# Reshaping a nanobody against an EthD domain-containing protein

An arginine on one of the target's helices marks this site, meeting two aspartates from the starting nanobody. Beside it, helices and strands of the target, a bacterial EthD domain-containing protein, enclose a hydrophobic pocket.

Target sequence: MIKLTFCLRRLPHLTREEFQTYWRETHAPLVAKHAEVLGILRYVQNHTAYDEMNAGMQASRGGPPSYDGVAELWFESEEAMAANTSEAAAKAGRELLEDEKKFIDLANSPLWFGDEFEVVK

Starting nanobody: QVQLVESGGGLVQAGGSLRLSCAASGFTDDDDAMAWFRRAPGKEREFVAAINGDGSKTFYTDSVKGRFTISRDHAKNTVSLQMNSLRPEDTAVYYCATFLDWQFRFYWGQGTRVTVSA

Computed backbone of the complex, before any changes:
């Protein structure tokens, strides 16, 4: 399987609570609705929390602020994605991208495909 | 079905200019990202330039920055590539592409040939 990682920053006018509520209650059902046609095998939302621990970890490393959340999505293979060329998949994908624009600061939210290497089970 | 039709290729002397155009049709819309790639003889296809749906963000490979400009016309669902200060190493077949998100792939046109003579 291959994995999409999507690190999310909220739109500047949203609070974290507004972002989390929209993501969990509005966007997540839309992803679930289209999961089969888009070939999504698993979808996990990691909602940023534990702000005191996060501040400590940032301070010890001199690092950037955390993202507001991370979406993780799994697909069968690069080959399966290359074969997924239907108009239904295109419409579903467009609907998801349009919904992302409503709560995600896309210009500052990086995403990428990668392969997992399991070190500790 | 997605269709992309390129035009504007040809033969030009080094230092000259060309403008490429691409019309998109089918189940695309004017909010899809559009891009130009090129394939030089004996090389793999490489990224040249891209523009996002609303035209607010453009991206260029380093070798064309300052010489090439991508733009789009939403009313016609077209993308253009203005190529200035052309060099012999810009000789390639230029492909228009559109990226359909959540399928994570480009759809390609047939290509238009650009030859830059010394």

Numbering runs sequentially along each chain, with no antibody scheme applied. All structures and outcomes here are computed predictions, untested by experiment.

At the start, the binder's CDR1 surrounds target Arg94, with salt bridges from Asp29 and Asp32 and a backbone hydrogen bond from Phe27. CDR3 puts Trp102 and Phe104 into the pocket, while Gln103 and Arg105 hydrogen-bond to the target backbone nearby.

## Step 1: Q103E

Predicted binding after Q103E is worse than that of the running best, the starting design. Gln103 hydrogen-bonds to the backbone of target Asn84 and Ser86 and rests against Ala89 and Ala90. Glutamate contacts only Ala90, bonding to its backbone. The likely problem is that a carboxylate cannot donate hydrogen bonds as the amide does.

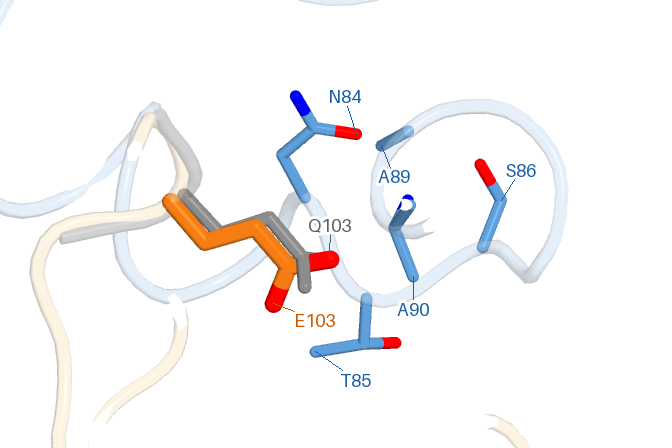
Q103E beside target Asn84, Thr85, Ser86, Ala89 and Ala90, with the old side chain gray, the new one orange and target residues blue. These views use one predicted model apiece and draw its polar contacts as dashes; the description keeps to bonds found in a majority of the models.

## Step 2: R105H+Y107T

The R105H+Y107T form is predicted to grip the target about as tightly, and is not kept. Arg105 bonds to the backbone of target Ala82 and leans on Thr85; histidine bonds to the Asn84 backbone instead. Binder Thr107 loses the tyrosine's faint touch on Thr85, while the pocket aromatics add target Phe75 and Met81. These exchanges apparently balance.

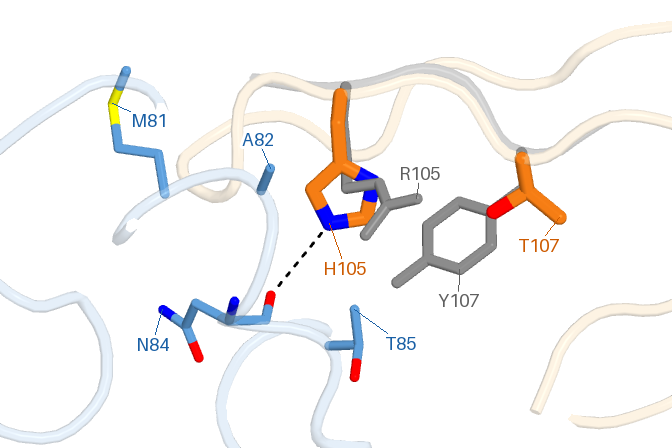
R105H+Y107T near target Met81, Ala82, Asn84 and Thr85.

## Step 3: Q103F

Modelled engagement of the target by the Q103F variant wanes sharply, and Gln103 stays. No reliable bound arrangement emerges. A phenyl ring cannot reproduce the glutamine's bonds to target Asn84 and Ser86, and may be too bulky beside that loop.

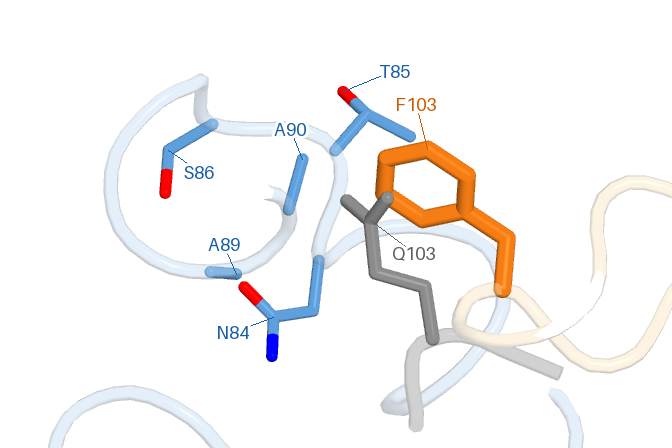
Q103F with target Asn84, Ser86, Ala89 and Ala90.

## Step 4: W102V

Of the running best and the W102V variant, the better predicted binder is by far the running best. Trp102 lies among target Leu4, Leu38, Leu73, Gly93 and Leu96 and hydrogen-bonds to target Glu100. The variant cannot be placed with confidence, plausibly because valine leaves much of the pocket empty and has no side-chain donor.

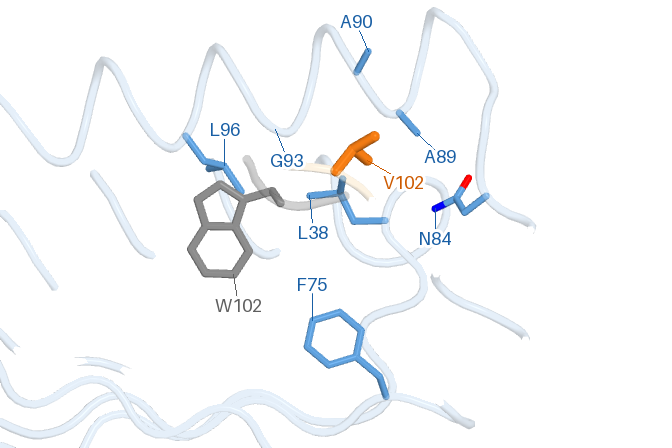
W102V amid target Leu38, Phe75, Gly93 and Leu96.

## Step 5: K57R

Computed binding after K57R is better than that of the running best, so the replacement is carried forward. Lysine and arginine at this CDR2 position both merely graze target Ala107. Binder Trp102 picks up target Phe75, but the local contacts do not explain the gain.

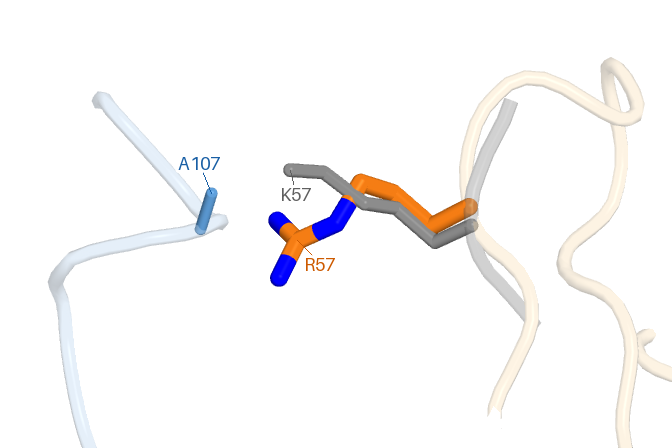
K57R next to target Ala107.

## Step 6: D29E

The D29E form is expected to hold the target about as tightly, and Asp29 remains. Glutamate still lies against target Arg94 but loses the salt bridge, which suggests that this particular ion pair contributes little.

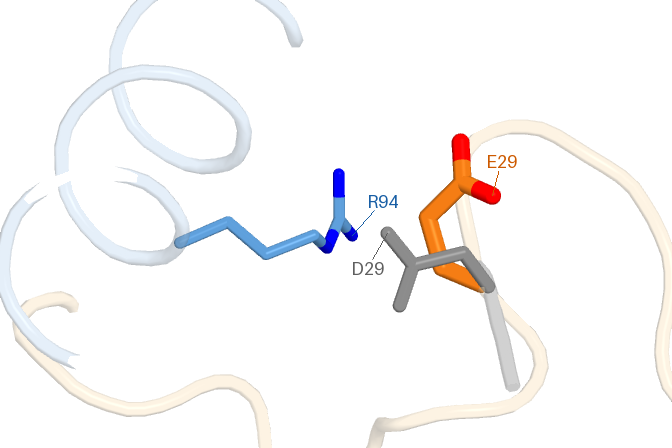
D29E alongside target Arg94.

## Step 7: L100F+D101P

With L100F+D101P, predicted engagement intensifies, and this becomes the running best. Leu100 only brushes target Ala90 and Arg94, and Asp101 by now only brushes Gly93 and Leu97. Their successors sit more firmly, Phe100 on Ala90 and Pro101 on Leu97. In CDR1, Phe27 gains packing against target Lys91 and Arg94, and Asp31 forms a salt bridge with target Lys101.

Nonpolar rings should suit this helix face, and proline may stiffen the loop, but neither replacement can be credited alone.

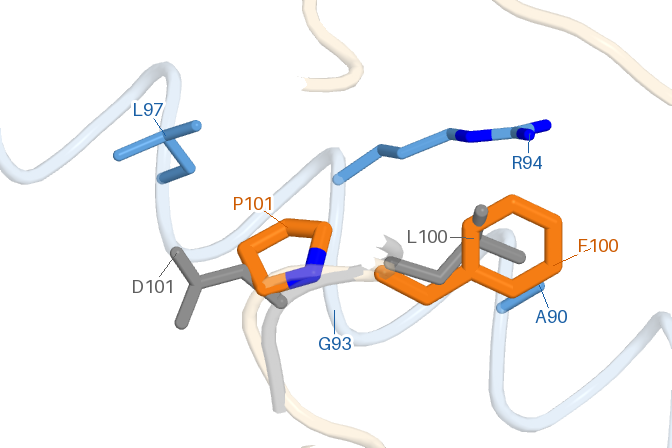
L100F+D101P facing target Ala90, Gly93, Arg94 and Leu97.

## Step 8: P101W

Between the running best and P101W, predicted binding strongly favors the running best. Where proline rests on target Leu97, tryptophan enters the pocket at Leu38, Phe75, Gly93 and Phe113, and the binder shifts. Its Trp102 loses target Leu4 and gains Ala89 and Ala90, while its Phe27 and Phe100 lose Lys91 and Ala90, respectively. The two tryptophans seem to compete for one cavity.

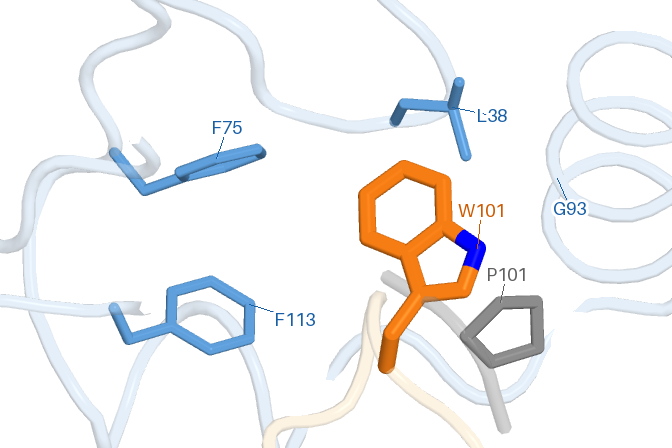
P101W with target Leu38, Phe75, Gly93 and Phe113, the old binder superposed on the new pose.

## Step 9: D31A+F104V

Binding after D31A+F104V is computed to be worse than that of the running best, and both replacements are dropped. Ala31 removes a negative charge near target Glu98 but also the bridge to Lys101. Val104 keeps target Met81 and Phe113 and adds Ala82, yet misses Leu4 and Phe75. Poorer pocket filling is a plausible cause, though the pair does not isolate it.

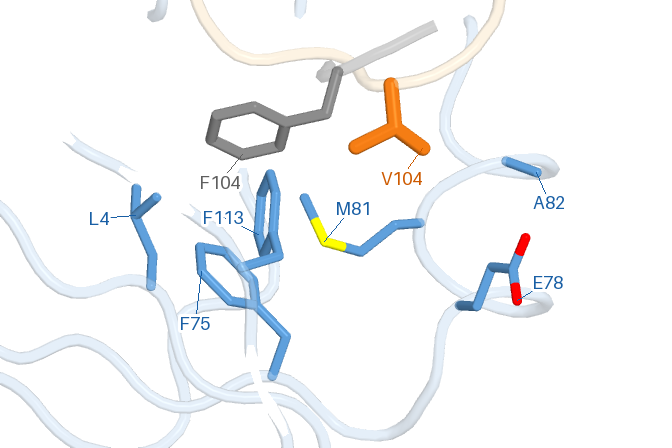
F104V among target Leu4, Phe75, Met81, Ala82 and Phe113.

## Step 10: F100D+P101D

The F100D+P101D form is predicted to grip far less tightly and is set aside. Carboxylates replace the rings that cover target Ala90 and Leu97, and the complex has no dependable structure. Since earlier designs accommodate Asp101, suspicion falls on Asp100, or on two adjacent charges facing a nonpolar patch.

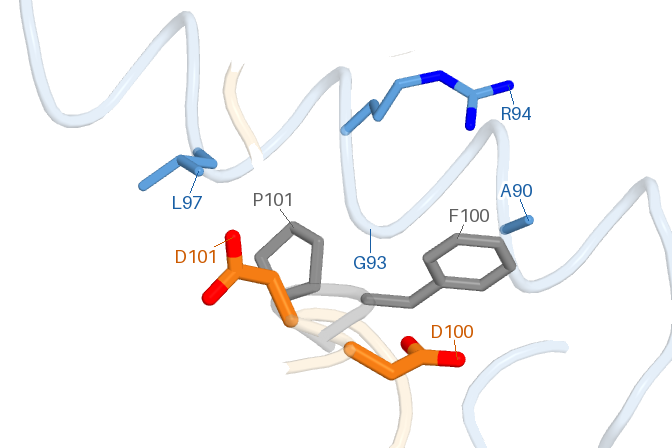
F100D+P101D with target Ala90, Gly93, Arg94 and Leu97.

## Step 11: D29H

Modelled engagement by the D29H variant persists essentially unchanged, so the running best stands. By this stage Asp29 lies against target Arg94 without a salt bridge, and histidine does the same. Binder Phe104 loses target Met81 at no evident cost. Position 29 does not appear to need a negative charge.

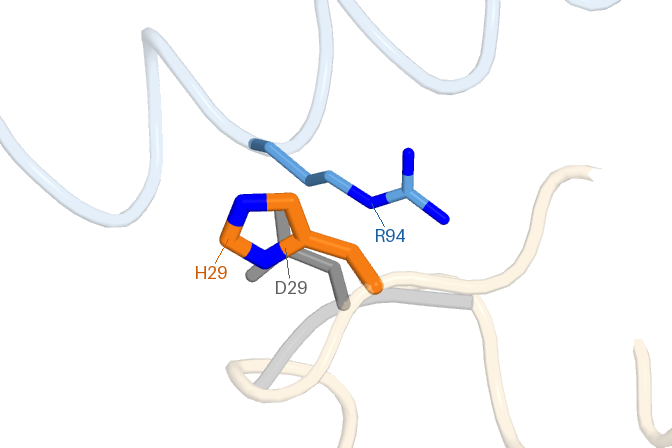
D29H beside target Arg94.

## Step 12: F104R+Y107W

Set against F104R+Y107W, the running best is much the better predicted binder. Arg104 keeps target Met81 but leaves Leu4, Phe75 and Phe113, pairing with Glu78. Trp107 settles on target Thr85, which tyrosine only skims. Binder Phe100 and Pro101 add helix contacts, but CDR1 loses Phe27's packing on Lys91 and Arg94 and the Asp31 bridge. The new ion pair probably cannot repay the lost hydrophobic burial.

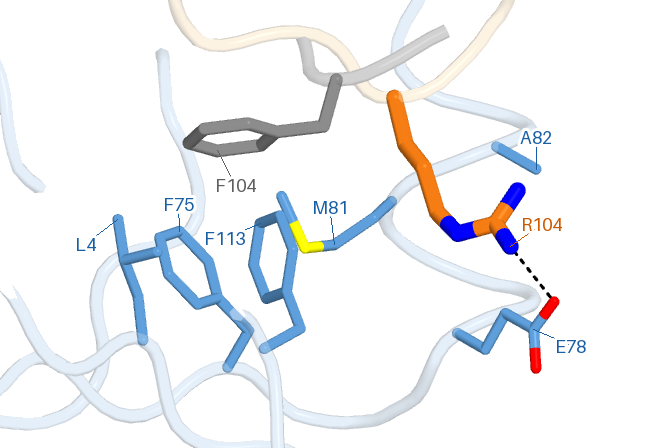
F104R with target Leu4, Phe75, Glu78, Met81 and Phe113.

## Step 13: D29S+F100R

Expected binding after D29S+F100R is worse than that of the running best, which is retained. Ser29 still touches target Arg94, and Arg100 still touches Ala90, but its positive charge now sits near Arg94. That target arginine loses both its hydrogen bond to binder Phe27 and its bridge to Asp32, consistent with repulsion disturbing the arrangement.

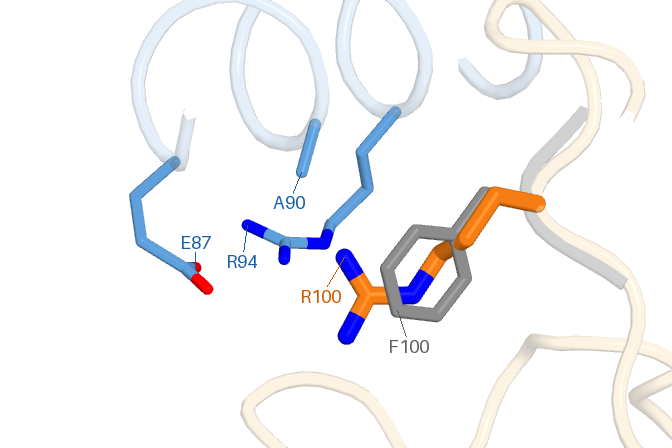
F100R near target Glu87, Ala90 and Arg94.

## Step 14: D31S+Y107D

The D31S+Y107D form is predicted to grip more tightly and becomes the running best. Ser31 only grazes target Arg94, Leu97 and Glu98, giving up the Lys101 bridge but removing a like charge beside Glu98. Binder Asp107 makes no lasting contact, where tyrosine skims target Thr85. Relief of repulsion is a reasonable reading, although either replacement could be responsible.

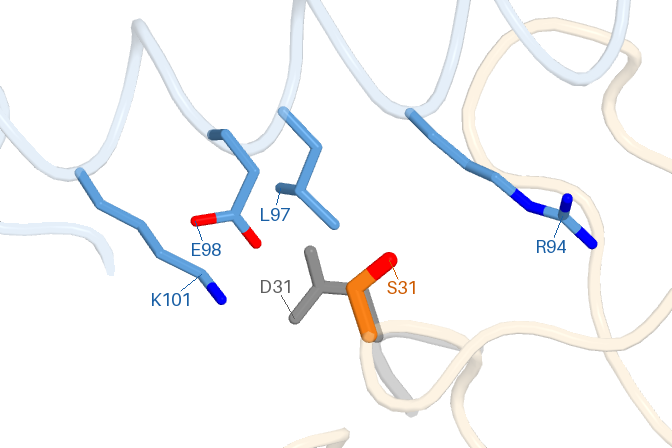
D31S opposite target Arg94, Leu97, Glu98 and Lys101.

## Step 15: S31G+R105Y

Computed engagement by the S31G+R105Y variant wanes, and it is not kept. Gly31 retains only a light touch on target Leu97, Tyr105 leans on Thr85 as arginine does, and binder Gln103 adds a bond to the Ala90 backbone. These contacts offer no clear explanation; glycine may loosen CDR1.

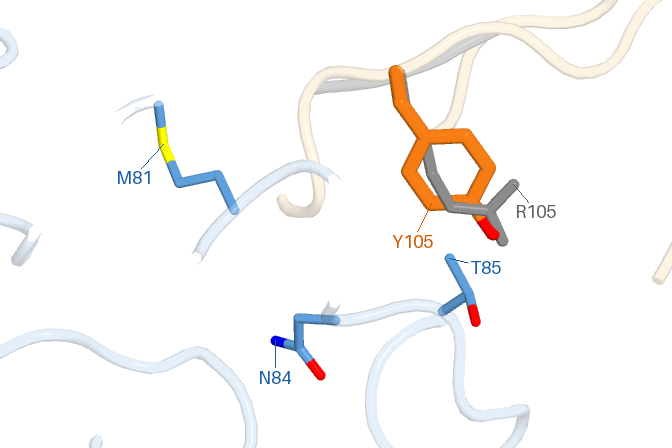
R105Y by target Met81, Asn84 and Thr85.

## Step 16: S31M+W102R

Of S31M+W102R and the running best, the latter is predicted to bind far better. The variant's placement is too uncertain to assign contacts. Ser31 is peripheral, whereas Trp102 fills the leucine-lined pocket and bonds to target Glu100. Burying a charge there is the likelier problem, though methionine may contribute.

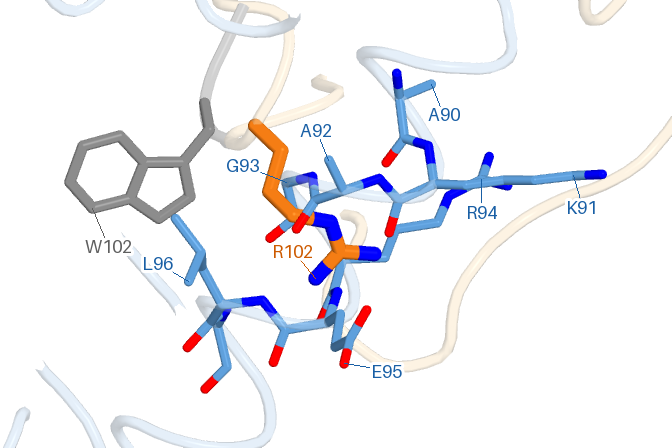
W102R with target Ala90 through Leu97, the variant superposed on the earlier design's pose.

## Step 17: F99L

Predicted binding after F99L is far worse than that of the running best, so Phe99 stays. Neither side chain makes sustained contact with the target. Binder Phe104 nevertheless loses target Leu4, while Trp102 gains Phe75 and the binder's Gln1 backbone bonds to target Glu87. The effect looks indirect: Phe99 may support the shape of CDR3.

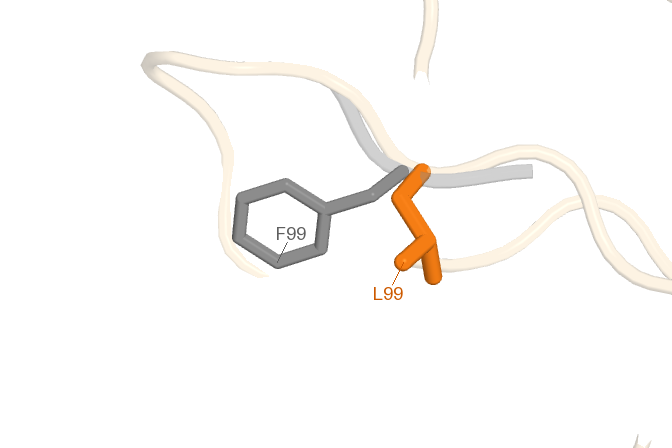
F99L, with no target residue close enough to draw.

## Step 18: D29S+R105D

The D29S+R105D form is expected to grip far less tightly and is discarded. Ser29 preserves the contact with target Arg94, and binder Ser31 gains a hydrogen bond to Glu98. Asp105 only brushes target Ala82 and Thr85, where arginine rests against Thr85. Position 29's tolerance of glutamate and histidine points toward Asp105, but serine is never tested alone, and both variants carrying it fare worse.

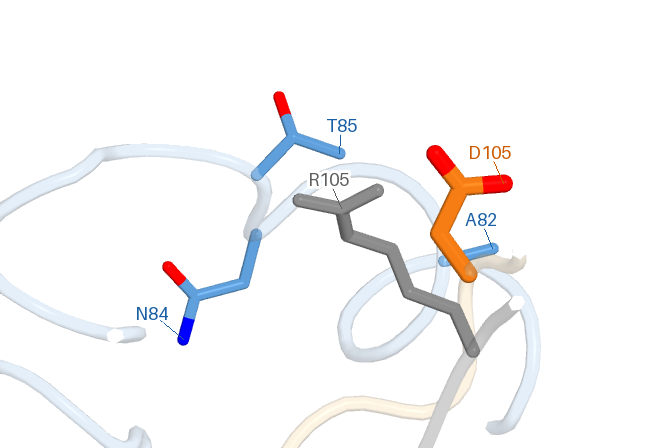
R105D near target Ala82, Asn84 and Thr85.

## The resulting design: D31S+K57R+L100F+D101P+Y107D

The best design overall comes from step 14. It is predicted to bind far better than the start, with a confidently modelled interface.

Final nanobody: QVQLVESGGGLVQAGGSLRLSCAASGFTDDSDAMAWFRRAPGKEREFVAAINGDGSRTFYTDSVKGRFTISRDHAKNTVSLQMNSLRPEDTAVYYCATFFPWQFRFDWGQGTRVTVSA

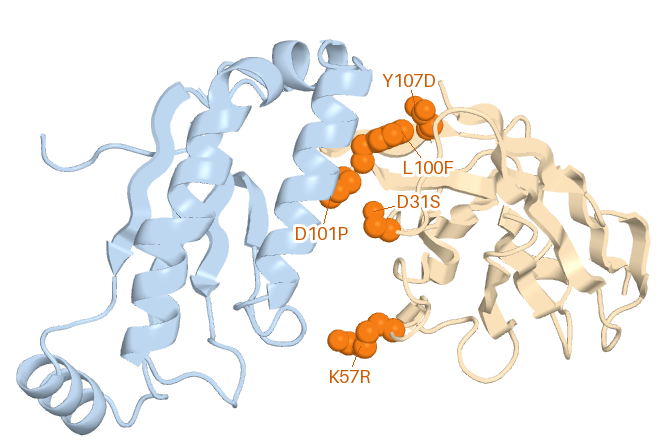
The final complex, with the target pale blue, the binder pale orange and side chains that differ from the start as orange spheres.

## What this target wants from a binder

The predictions favor a CDR3 with two aromatics in the pocket: Trp102 among the leucines, donating a hydrogen bond to target Glu100, and Phe104 against target Leu4, Phe75, Met81 and Phe113. Between them, Gln103 supplies an amide for the backbone of target Asn84 and Ser86. Binder Phe100 and Pro101 together cover the helix at Ala90 and Leu97.

In CDR1, the favored arrangement holds target Arg94 with Phe27 and Asp32, while position 29 accepts some variety. Binder Ser31 with Asp107, Arg57 and Phe99 are also preferred despite little direct contact. Arg105 is the safest choice beside target Thr85, though it is only ever replaced alongside another residue.

The predictions argue against small or charged side chains at binder positions 102 and 104, an acid or aromatic at 103, a charge of either sign at 100, and a competing tryptophan at 101.